Designing a minibinder for a Mogibacterium hydrolase

How does a small protein hold on to an exposed beta strand? The strand's backbone offers hydrogen bonds that would otherwise be made with water, while its side chains mix oily groups with acidic ones. A partner has to line up with that backbone and suit the chemistry around it. This is the problem posed by the target here, an alpha/beta fold hydrolase from Mogibacterium, of which the sequence below may be a single domain. All structures and binding outcomes described here are computed, and none is measured.

Target sequence: MEKILSSVYEKDDIYLKYYEICSDNPPLVLIHAQGVDSESFFKVMPKLAKKYHVYAVDCYGHGGSLHDASKYNVVDIGNAVIDFIKNEIEKPVSLLGHSSGGLIAAYVASHSDLCLNLILEDSPFFSSQGKRRKSTFNFVDLSTICHEFLTQTETSDFVLYYF

Starting binder, 82 residues: MYEVRLLDERGEVRERRRFESLFDAFRYVAENFEDLQRRGIREVEIFEEDERGRLTLVAIIRVPPEGEDDAMIVRAVIPVRN

In silico complex, binder last:
């Protein structure tokens, strides 16, 4: 039975709580939805670990990660995750984002060369009216980010142009 | 090749379109969001077609009803080229 290990990645002003199931398999990083934390993945992590060295990170303002409200945005969280992958994992990963976590995963994929596959699980992209949903997000306007992401037509680095 | 299916509130396919890339399929949906709402489309399914014509579902996009300010909800697997 694989054990879920907990650790903290701390460097400069970055403070990320994360969990992992170690293996010799390729890395997969899981990013949770707003309003929960990495424990939302604990039931599926053992199954994923059969094929991946699985990591789950707590976004800022959630779980055991940094609690500084000035940093509860896609850019600051995404840059922290980029730094974590670069310095702790040290190789490209598959990224899975659940709901609002998918926007952070897309940011990481588009602002680094660290993402091999981007997996979106019920992520809120596009807004018909440019309004933010009242109940779920303190992040940058998702409709603007998603629109820029999906209007690029010719790049082989489709996600890397995202931002 | 990718086949995009536009489904109404009853789950019936109202239109099929084809695109050479998944990115073009997503762009069509994004650029036509309000039109899809107005037409009563509630779901977009995107399939990847292999060389033998077999289809694999690779994305599902839920379209909110007209008049709601929610975003589209996307489920997809996207290979990223570096």
């Amino acid at each position: 039975m694989e054990k879920i290990l907990s650790s903290v990645y701390e460097k400069d002003d970055i403070y990320l709580k994360y969990y992992e199931i170690c293996s010799d398999n390729p890395p997969l990083v899981l990013i949770h939805a707003q309003g929960v934390d990495s424990e939302s993945f604990f039931k599926v992590m053992p199954k994923l670990a059969k094929k991946y060295h699985v990591y789950a990170v707590d976004c800022y303002g959630h779980g055991g990660s940094l609690h500084d409200a000035s940093k509860y945005n896609v850019v600051d969280i995404g840059n922290a995750v980029i730094d974590f992958i670069k310095n702790e994992i040290e190789k490209p990963v598959s990224l899975l984002g659940h709901s609002s976590g998918g926007l952070i995963a897309a940011y990481v994929a588009s602002h680094s060369d660290l993402c091999l596959n981007l997996i979106l699980e019920d992520s809120p992209f596009f807004s018909s009216q440019g309004k933010r949903r009242k109940s779920t997000f303190n992040f940058v306007d998702l409709s603007t980010i998603c629109h820029e992401f999906l209007t690029q037509t010719e790049t082989s680095d489709f996600v890397l142009y995202y931002f | 090749m990718y086949e995009v299916r536009l489904l109404d509130e009853r789950g019936e396919v109202r239109e099929r379109r084809r695109f050479e890339s998944l990115f073009d399929a997503f762009r069509y949906v994004a650029e036509n969001f309000e039109d899809l709402q107005r037409r009563g489309i509630r779901e977009v399914e995107i399939f990847e077609e292999d060389e033998r014509g077999r289809l694999t579902l690779v994305a599902i996009i839920r379209v909110p009803p007209e008049g709601e300010d929610d975003a589209m909800i996307v489920r997809a697997v996207i290979p990223v080229r570096n």

In the starting model, the binder's fifth strand, roughly residues 71 to 79, pairs with the target's L118 to F126, and the binder's first helix touches the target's F126 and S128. Below, every residue numbered above 100 belongs to the target and all others to the binder. Each step makes changes to the best design so far and is compared with it.

Do F26->Y, R75->N and V77->E together give a gain of affinity? No, they reduce predicted affinity. Beforehand, F26 in the first helix has no lasting target contact. On the fifth strand, R75 forms a salt bridge with the target's E121 and V77 rests on I119. Asparagine gives up the positive charge and glutamate puts a charge against an oily residue, so either could be costly. The variant cannot be placed reliably on the target, and the starting design stays.

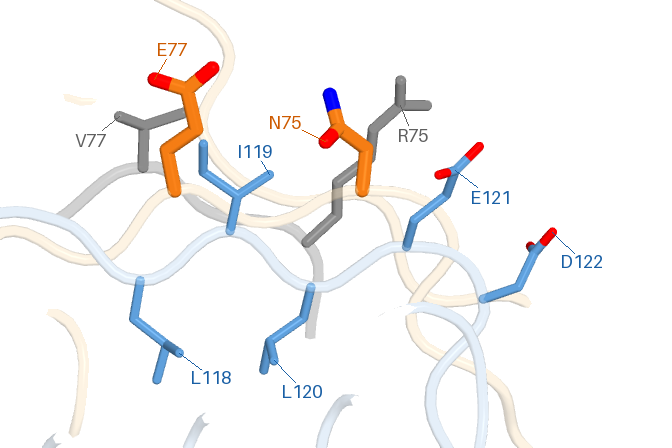
R75->N and V77->E beside the target's L118 to D122, with old side chains in gray, new ones in orange and target residues in blue. Each close-up shows one of several predicted models, with close polar atoms joined by dashes; only those that persist from model to model count as bonds in the text.

Does a variant with M72->L, R75->Q and A76->G bind more tightly than the starting design? No, less tightly, by prediction. All three lie on the pairing strand, where M72 makes backbone hydrogen bonds with the target's F125 and F126, and A76 with L120. Glycine may make the strand too flexible, and glutamine cannot keep the salt bridge to E121. With no dependable model of the complex, the blame cannot be divided.

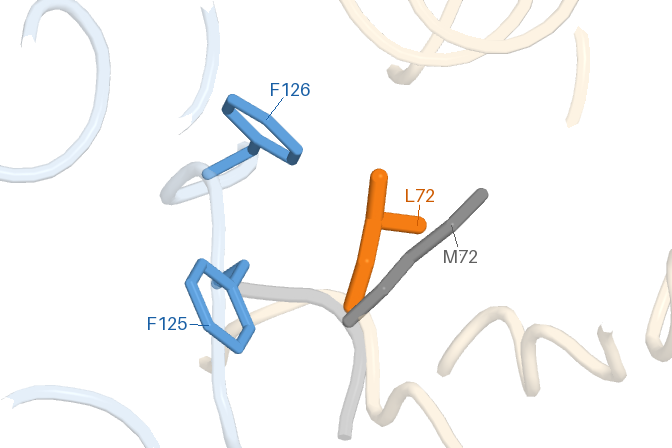
M72->L next to the target's F125 and F126.

Would I73->A tighten or loosen the grip on the target? Loosen it, the prediction says. I73, on the fifth strand, lies against the target's D122 and P124, and the alanine variant finds no clear binding position. Isoleucine both covers more surface and favors strand geometry, and either property may be missed.

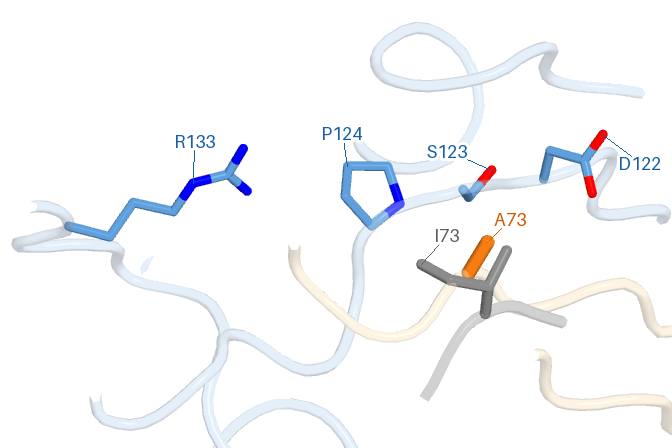
I73->A near the target's D122, S123, P124 and R133.

Are E31->H, R75->E and I78->T a gain-of-affinity combination? No, predicted affinity falls sharply. E31 in the first helix has no regular contact, whereas I78 meets the target's L118 through both backbone and side chain. Threonine makes that spot smaller and more polar, while glutamate at 75 would face the like charge of E121. Both are plausible causes, but the variant's placement is too uncertain to tell.

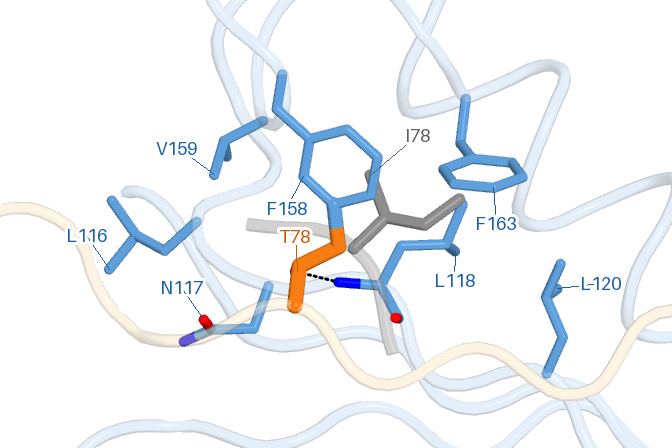
I78->T among target residues including L118, L120, F158 and V159.

Does the F26->A, I73->L and I78->Q variant bind more tightly? No, it is predicted to bind far less tightly, and it has no trustworthy bound arrangement. Leucine alters the shape that meets the target's D122 and P124, and glutamine brings a polar amide to L118. F26 is not yet a steady contact, though shrinking it could disturb the binder itself. The starting design still stands.

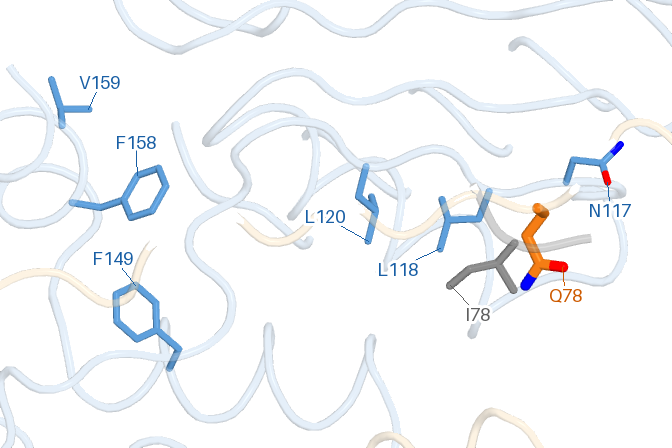
I78->Q with the target's L118, L120, F149, F158 and V159.

Would V63->L, A71->E and R81->N tighten or loosen the grip? Tighten it, according to the model. Position 63, on the fourth strand, makes no lasting contact either way. A71 touches the target's P124 and F125, whereas E71 lies against P124 and F126. In the tail, N81 grazes S112, D113, C115 and L116, where R81 had no steady partner. The binder shifts, gaining a backbone hydrogen bond from D70 to S127 and losing F33's contact with S128. That extra pairing may help, though no single change can be credited. All three are carried forward.

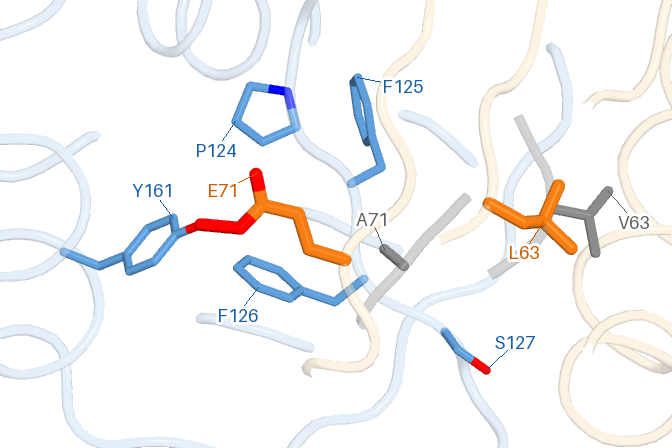
A71->E and V63->L with the target's P124 to S127 and Y161.

Is I73->S a gain-of-affinity substitution? No, computed affinity drops steeply. The contact with the target's D122 and P124 is again at stake, and the complex becomes ill defined. Alanine and serine both fare badly as lone changes, which suggests that this position needs more nonpolar bulk than either offers.

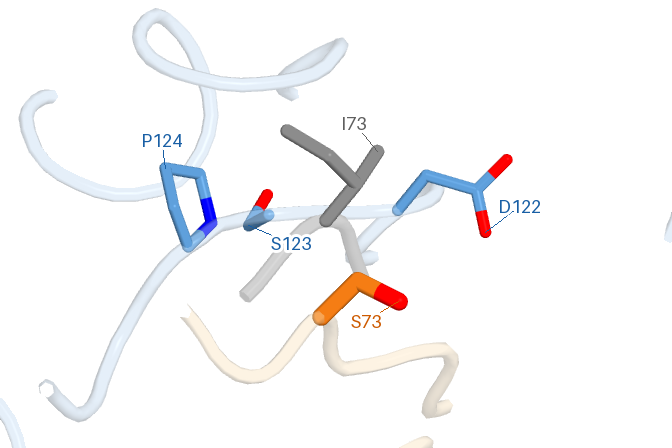
I73->S opposite the target's D122, S123 and P124.

Does the E20->R variant bind more tightly than the best design so far? Yes, more tightly, as modelled. Neither residue keeps a target contact from this loop before the first helix, so direct contacts do not explain the gain. The binder repositions, bringing F26 against the target's C146 and V77 against V159, while R75 loses its salt bridge to E121. The charge reversal may act indirectly. R20 is kept.

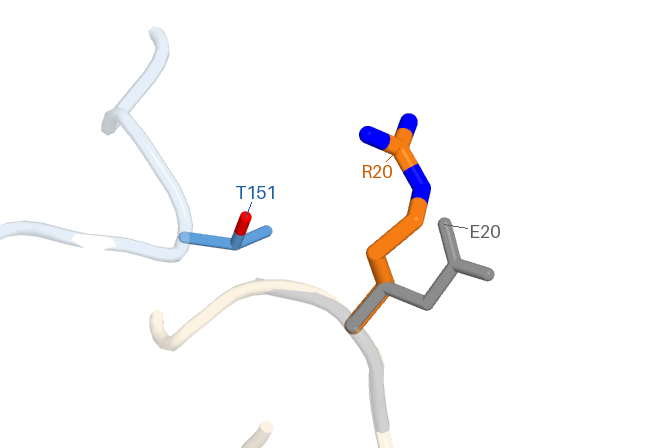
E20->R and the target's T151, with the old binder laid onto the new pose.

Would L22->H, E51->Q and D70->L tighten or loosen the grip? Loosen it greatly, in the prediction. L22 in the first helix and E51 in a loop have no persistent contacts. D70, just before the fifth strand, lightly brushes the target's F125, F126, S127 and R132. Leucine may suit the polar part of that patch poorly, but the variant has no reliable placement to confirm this, and it is dropped.

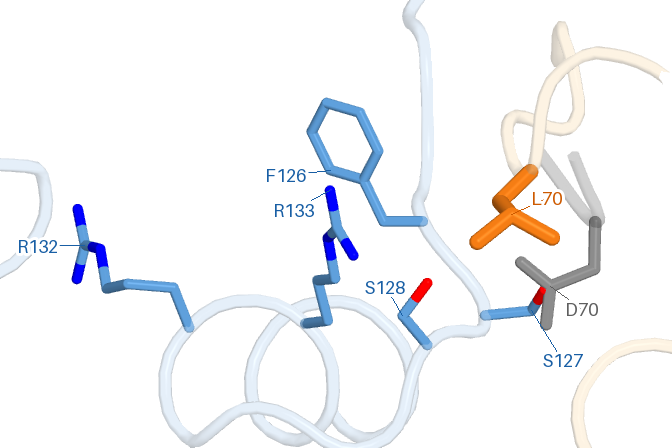
D70->L near the target's F126, S127, S128, R132 and R133.

Is D69->G a gain-of-affinity substitution? Yes, predicted affinity improves greatly. Neither residue at this loop position holds a target contact. Elsewhere, D70 settles against the target's S127, S21 meets E148, and R75 regains its salt bridge with E121. Glycine allows backbone angles that other residues disfavor, so it may ease the approach into the pairing strand. G69 joins the best design so far.

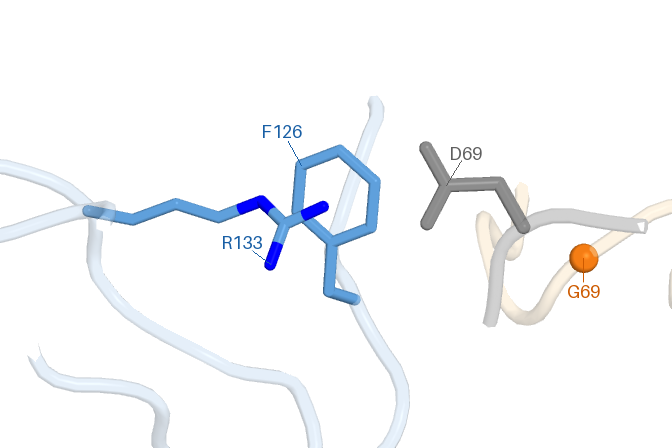
D69->G with the target's F126 and R133.

Does a variant with I61->M, R75->Q and N82->Y bind more tightly? No, much less tightly, by computation. On the fourth strand, I61 touches the target's F139, and methionine does not. R75 has salt bridges to E121 and D122 and a hydrogen bond to F163's backbone, whereas glutamine only skims L120 to D122. At the tail's end, tyrosine keeps N82's contacts with D113 and C115 and adds A109 and S112. The binder shifts, and the first helix loses contacts with F139, V140 and E148. Whatever the tail gains seems outweighed by the losses.

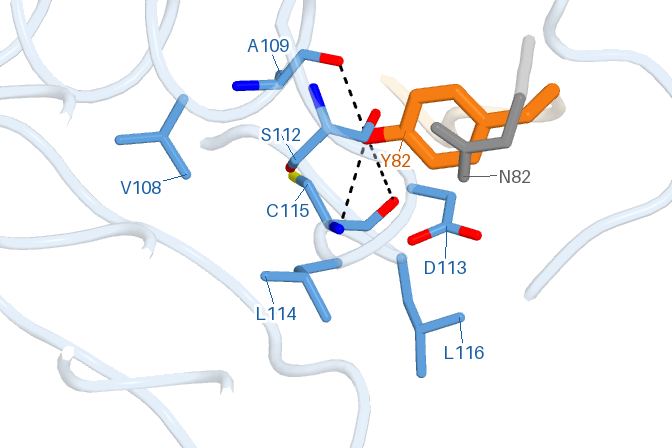
N82->Y beside the target's V108, A109 and S112 to L116.

Would D70->N tighten or loosen the grip? Loosen it considerably, the model predicts. Both side chains lie against the target's F126 and S127, and both residues keep the backbone pairing with S127, although a further hydrogen bond now goes to that residue's backbone. The binder moves, separating S21 from E148, A30 from V140 and V74 from L120. Since the shape hardly changes, the negative charge near the target's R132 and R133 may be what matters. D70 stays.

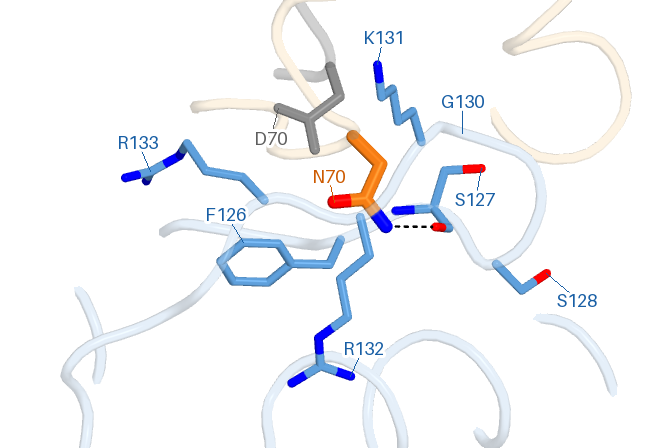
D70->N along the target's F126 to S128 and G130 to R133.

Is F23->G a gain-of-affinity substitution? Yes, computed affinity improves. F23, in the first helix, presses against the target's S143 and T144, while glycine only just reaches S143 and C146. D70 also loses its packing against S127. These reduced contacts do not account for the gain, though a large ring may fit awkwardly against such small polar residues. G23 is carried forward.

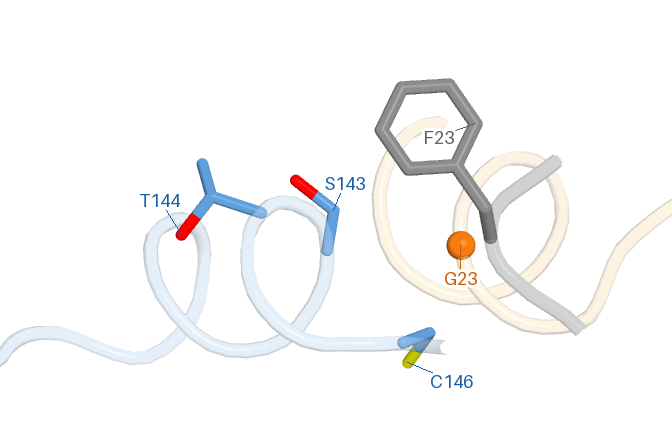
F23->G facing the target's S143, T144 and C146.

Does the L57->I variant bind more tightly? No, about as tightly, by prediction. On the fourth strand, leucine grazes the target's L160, and isoleucine leans on Y161 instead. One nonpolar contact seems to be about as useful as the other, and L57 is retained.

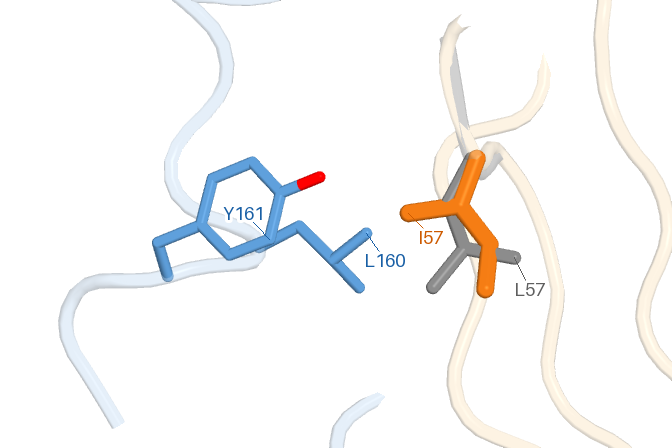
L57->I near the target's L160 and Y161.

Would P79->K tighten or loosen the grip? Loosen it markedly, in the model. P79, at the end of the fifth strand, makes a backbone hydrogen bond with the target's H147, while lysine lies against F149 instead. New contacts appear from L22 to F149, G23 to C146 and R75 to F163, but V80 leaves A109 and L118, and R75 leaves L160. Proline's rigid ring may hold the tail in a useful direction, and it stays.

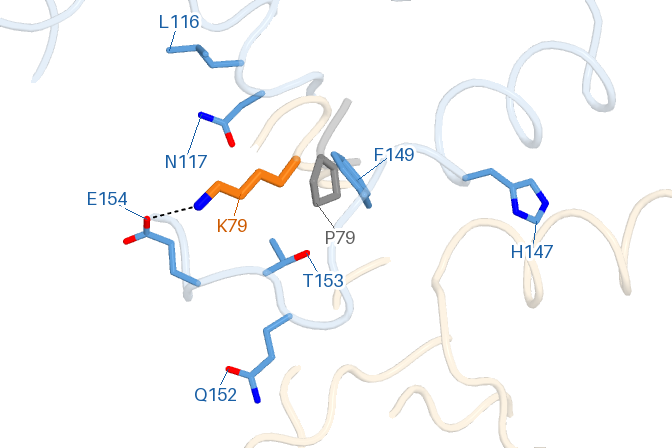
P79->K among target residues including L116, N117, H147 and F149.

Is V80->F a gain-of-affinity substitution? No, it reduces predicted affinity. In the tail, V80 nestles among the target's A109 and C115 to L118. Phenylalanine keeps most of these and its backbone bond to L116, and it reaches I145 and F149. D24 and D70 gain contacts too. However, the backbone bonds from P79 to H147 and N81 to I145 disappear, as does L22's contact with C146. The ring probably crowds its neighbors out of place, so valine remains.

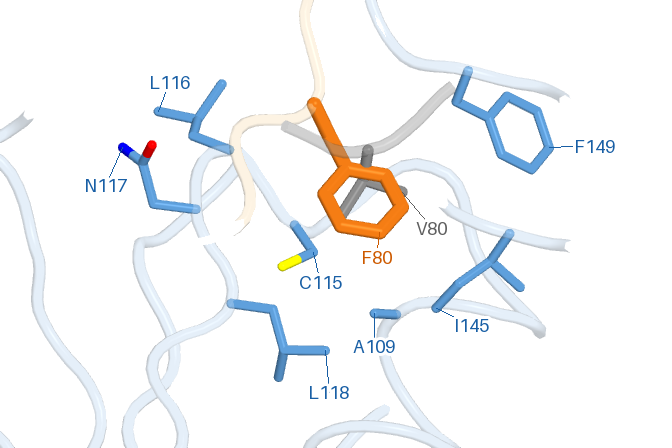
V80->F with the target's A109, C115 to L118, I145 and F149.

Does the E71->W variant bind more tightly? No, it is expected to bind far less tightly. At the start of the fifth strand, tryptophan keeps glutamate's contacts with the target's P124 and F126 and adds F125. Yet the binder shifts, pulling F26 off F139 and L142, and L22 off C146. The large ring appears to win local contact at the first helix's expense, and E71 is kept.

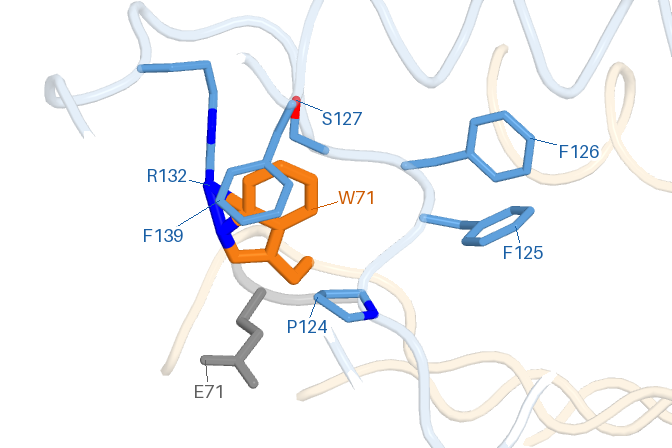
E71->W against the target's P124 to S127, with R132 and F139.

Would M72->G tighten or loosen the grip? Loosen it greatly, the prediction says. M72 pairs with the target's F125 backbone and lays its side chain on S127 and F139. Glycine pairs with both F125 and F126 but has no side chain to offer. The first helix moves, with F26, V29 and A30 meeting F126, while F26 leaves S143 and C146 and L22 leaves C146. Methionine likely fills a space that helps keep the helix seated.

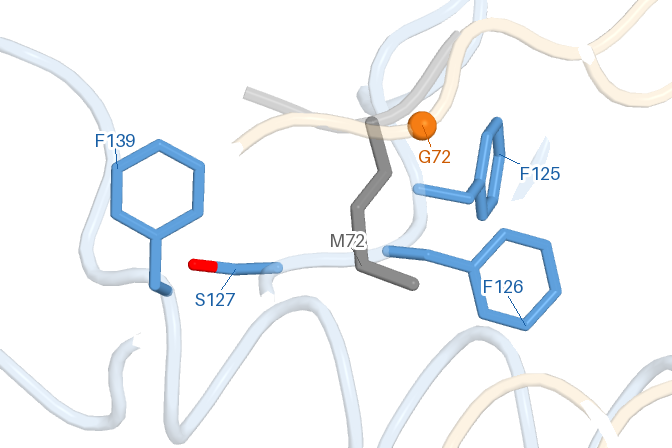
M72->G with the target's F125, F126, S127 and F139.

Which design comes out best overall? It is the one reached with F23->G, which also carries E20->R, V63->L, D69->G, A71->E and R81->N. Its predicted binding is far better than the starting design's, and its interface is modelled with confidence.

Final binder: MYEVRLLDERGEVRERRRFRSLGDAFRYVAENFEDLQRRGIREVEIFEEDERGRLTLVAIIRLPPEGEGDEMIVRAVIPVNN

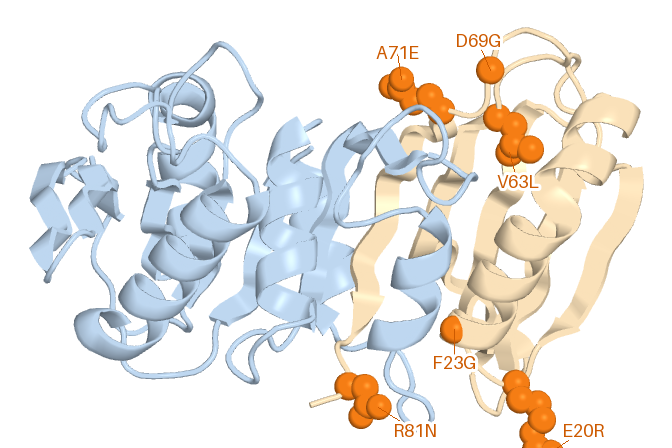
The whole final complex, with the target in pale blue, the binder in pale orange and side chains that differ from the start as orange spheres.

So what does this target want from a binder? The predictions favor a strand whose backbone pairs with the target from L116 to S127, using binder positions 70, 72, 74, 76, 78 and 80. They favor nonpolar bulk along it, with M72 against F139, I73 against P124, and I78 against L118, though the last is varied only alongside other changes. Charge appears useful at D70, which ends up in a salt bridge with R133, and at R75, which faces E121 and D122. Every variant lacking R75 fares worse, but each has other changes as well.

Around the strand, the models favor a first helix that lays L22, F26, V29 and A30 on the target's F139 to C146, with glycine preferred to phenylalanine at 23. Glycine at 69 and arginine at 20 help without steady contacts of their own. The tail does best with rigid P79 and compact V80, while N81 bonds to the backbone of I145. The predictions argue against shrinking 72 or 73, neutralizing 70, replacing P79 with lysine, and placing large rings at 71 or 80, where added local contact comes with losses elsewhere.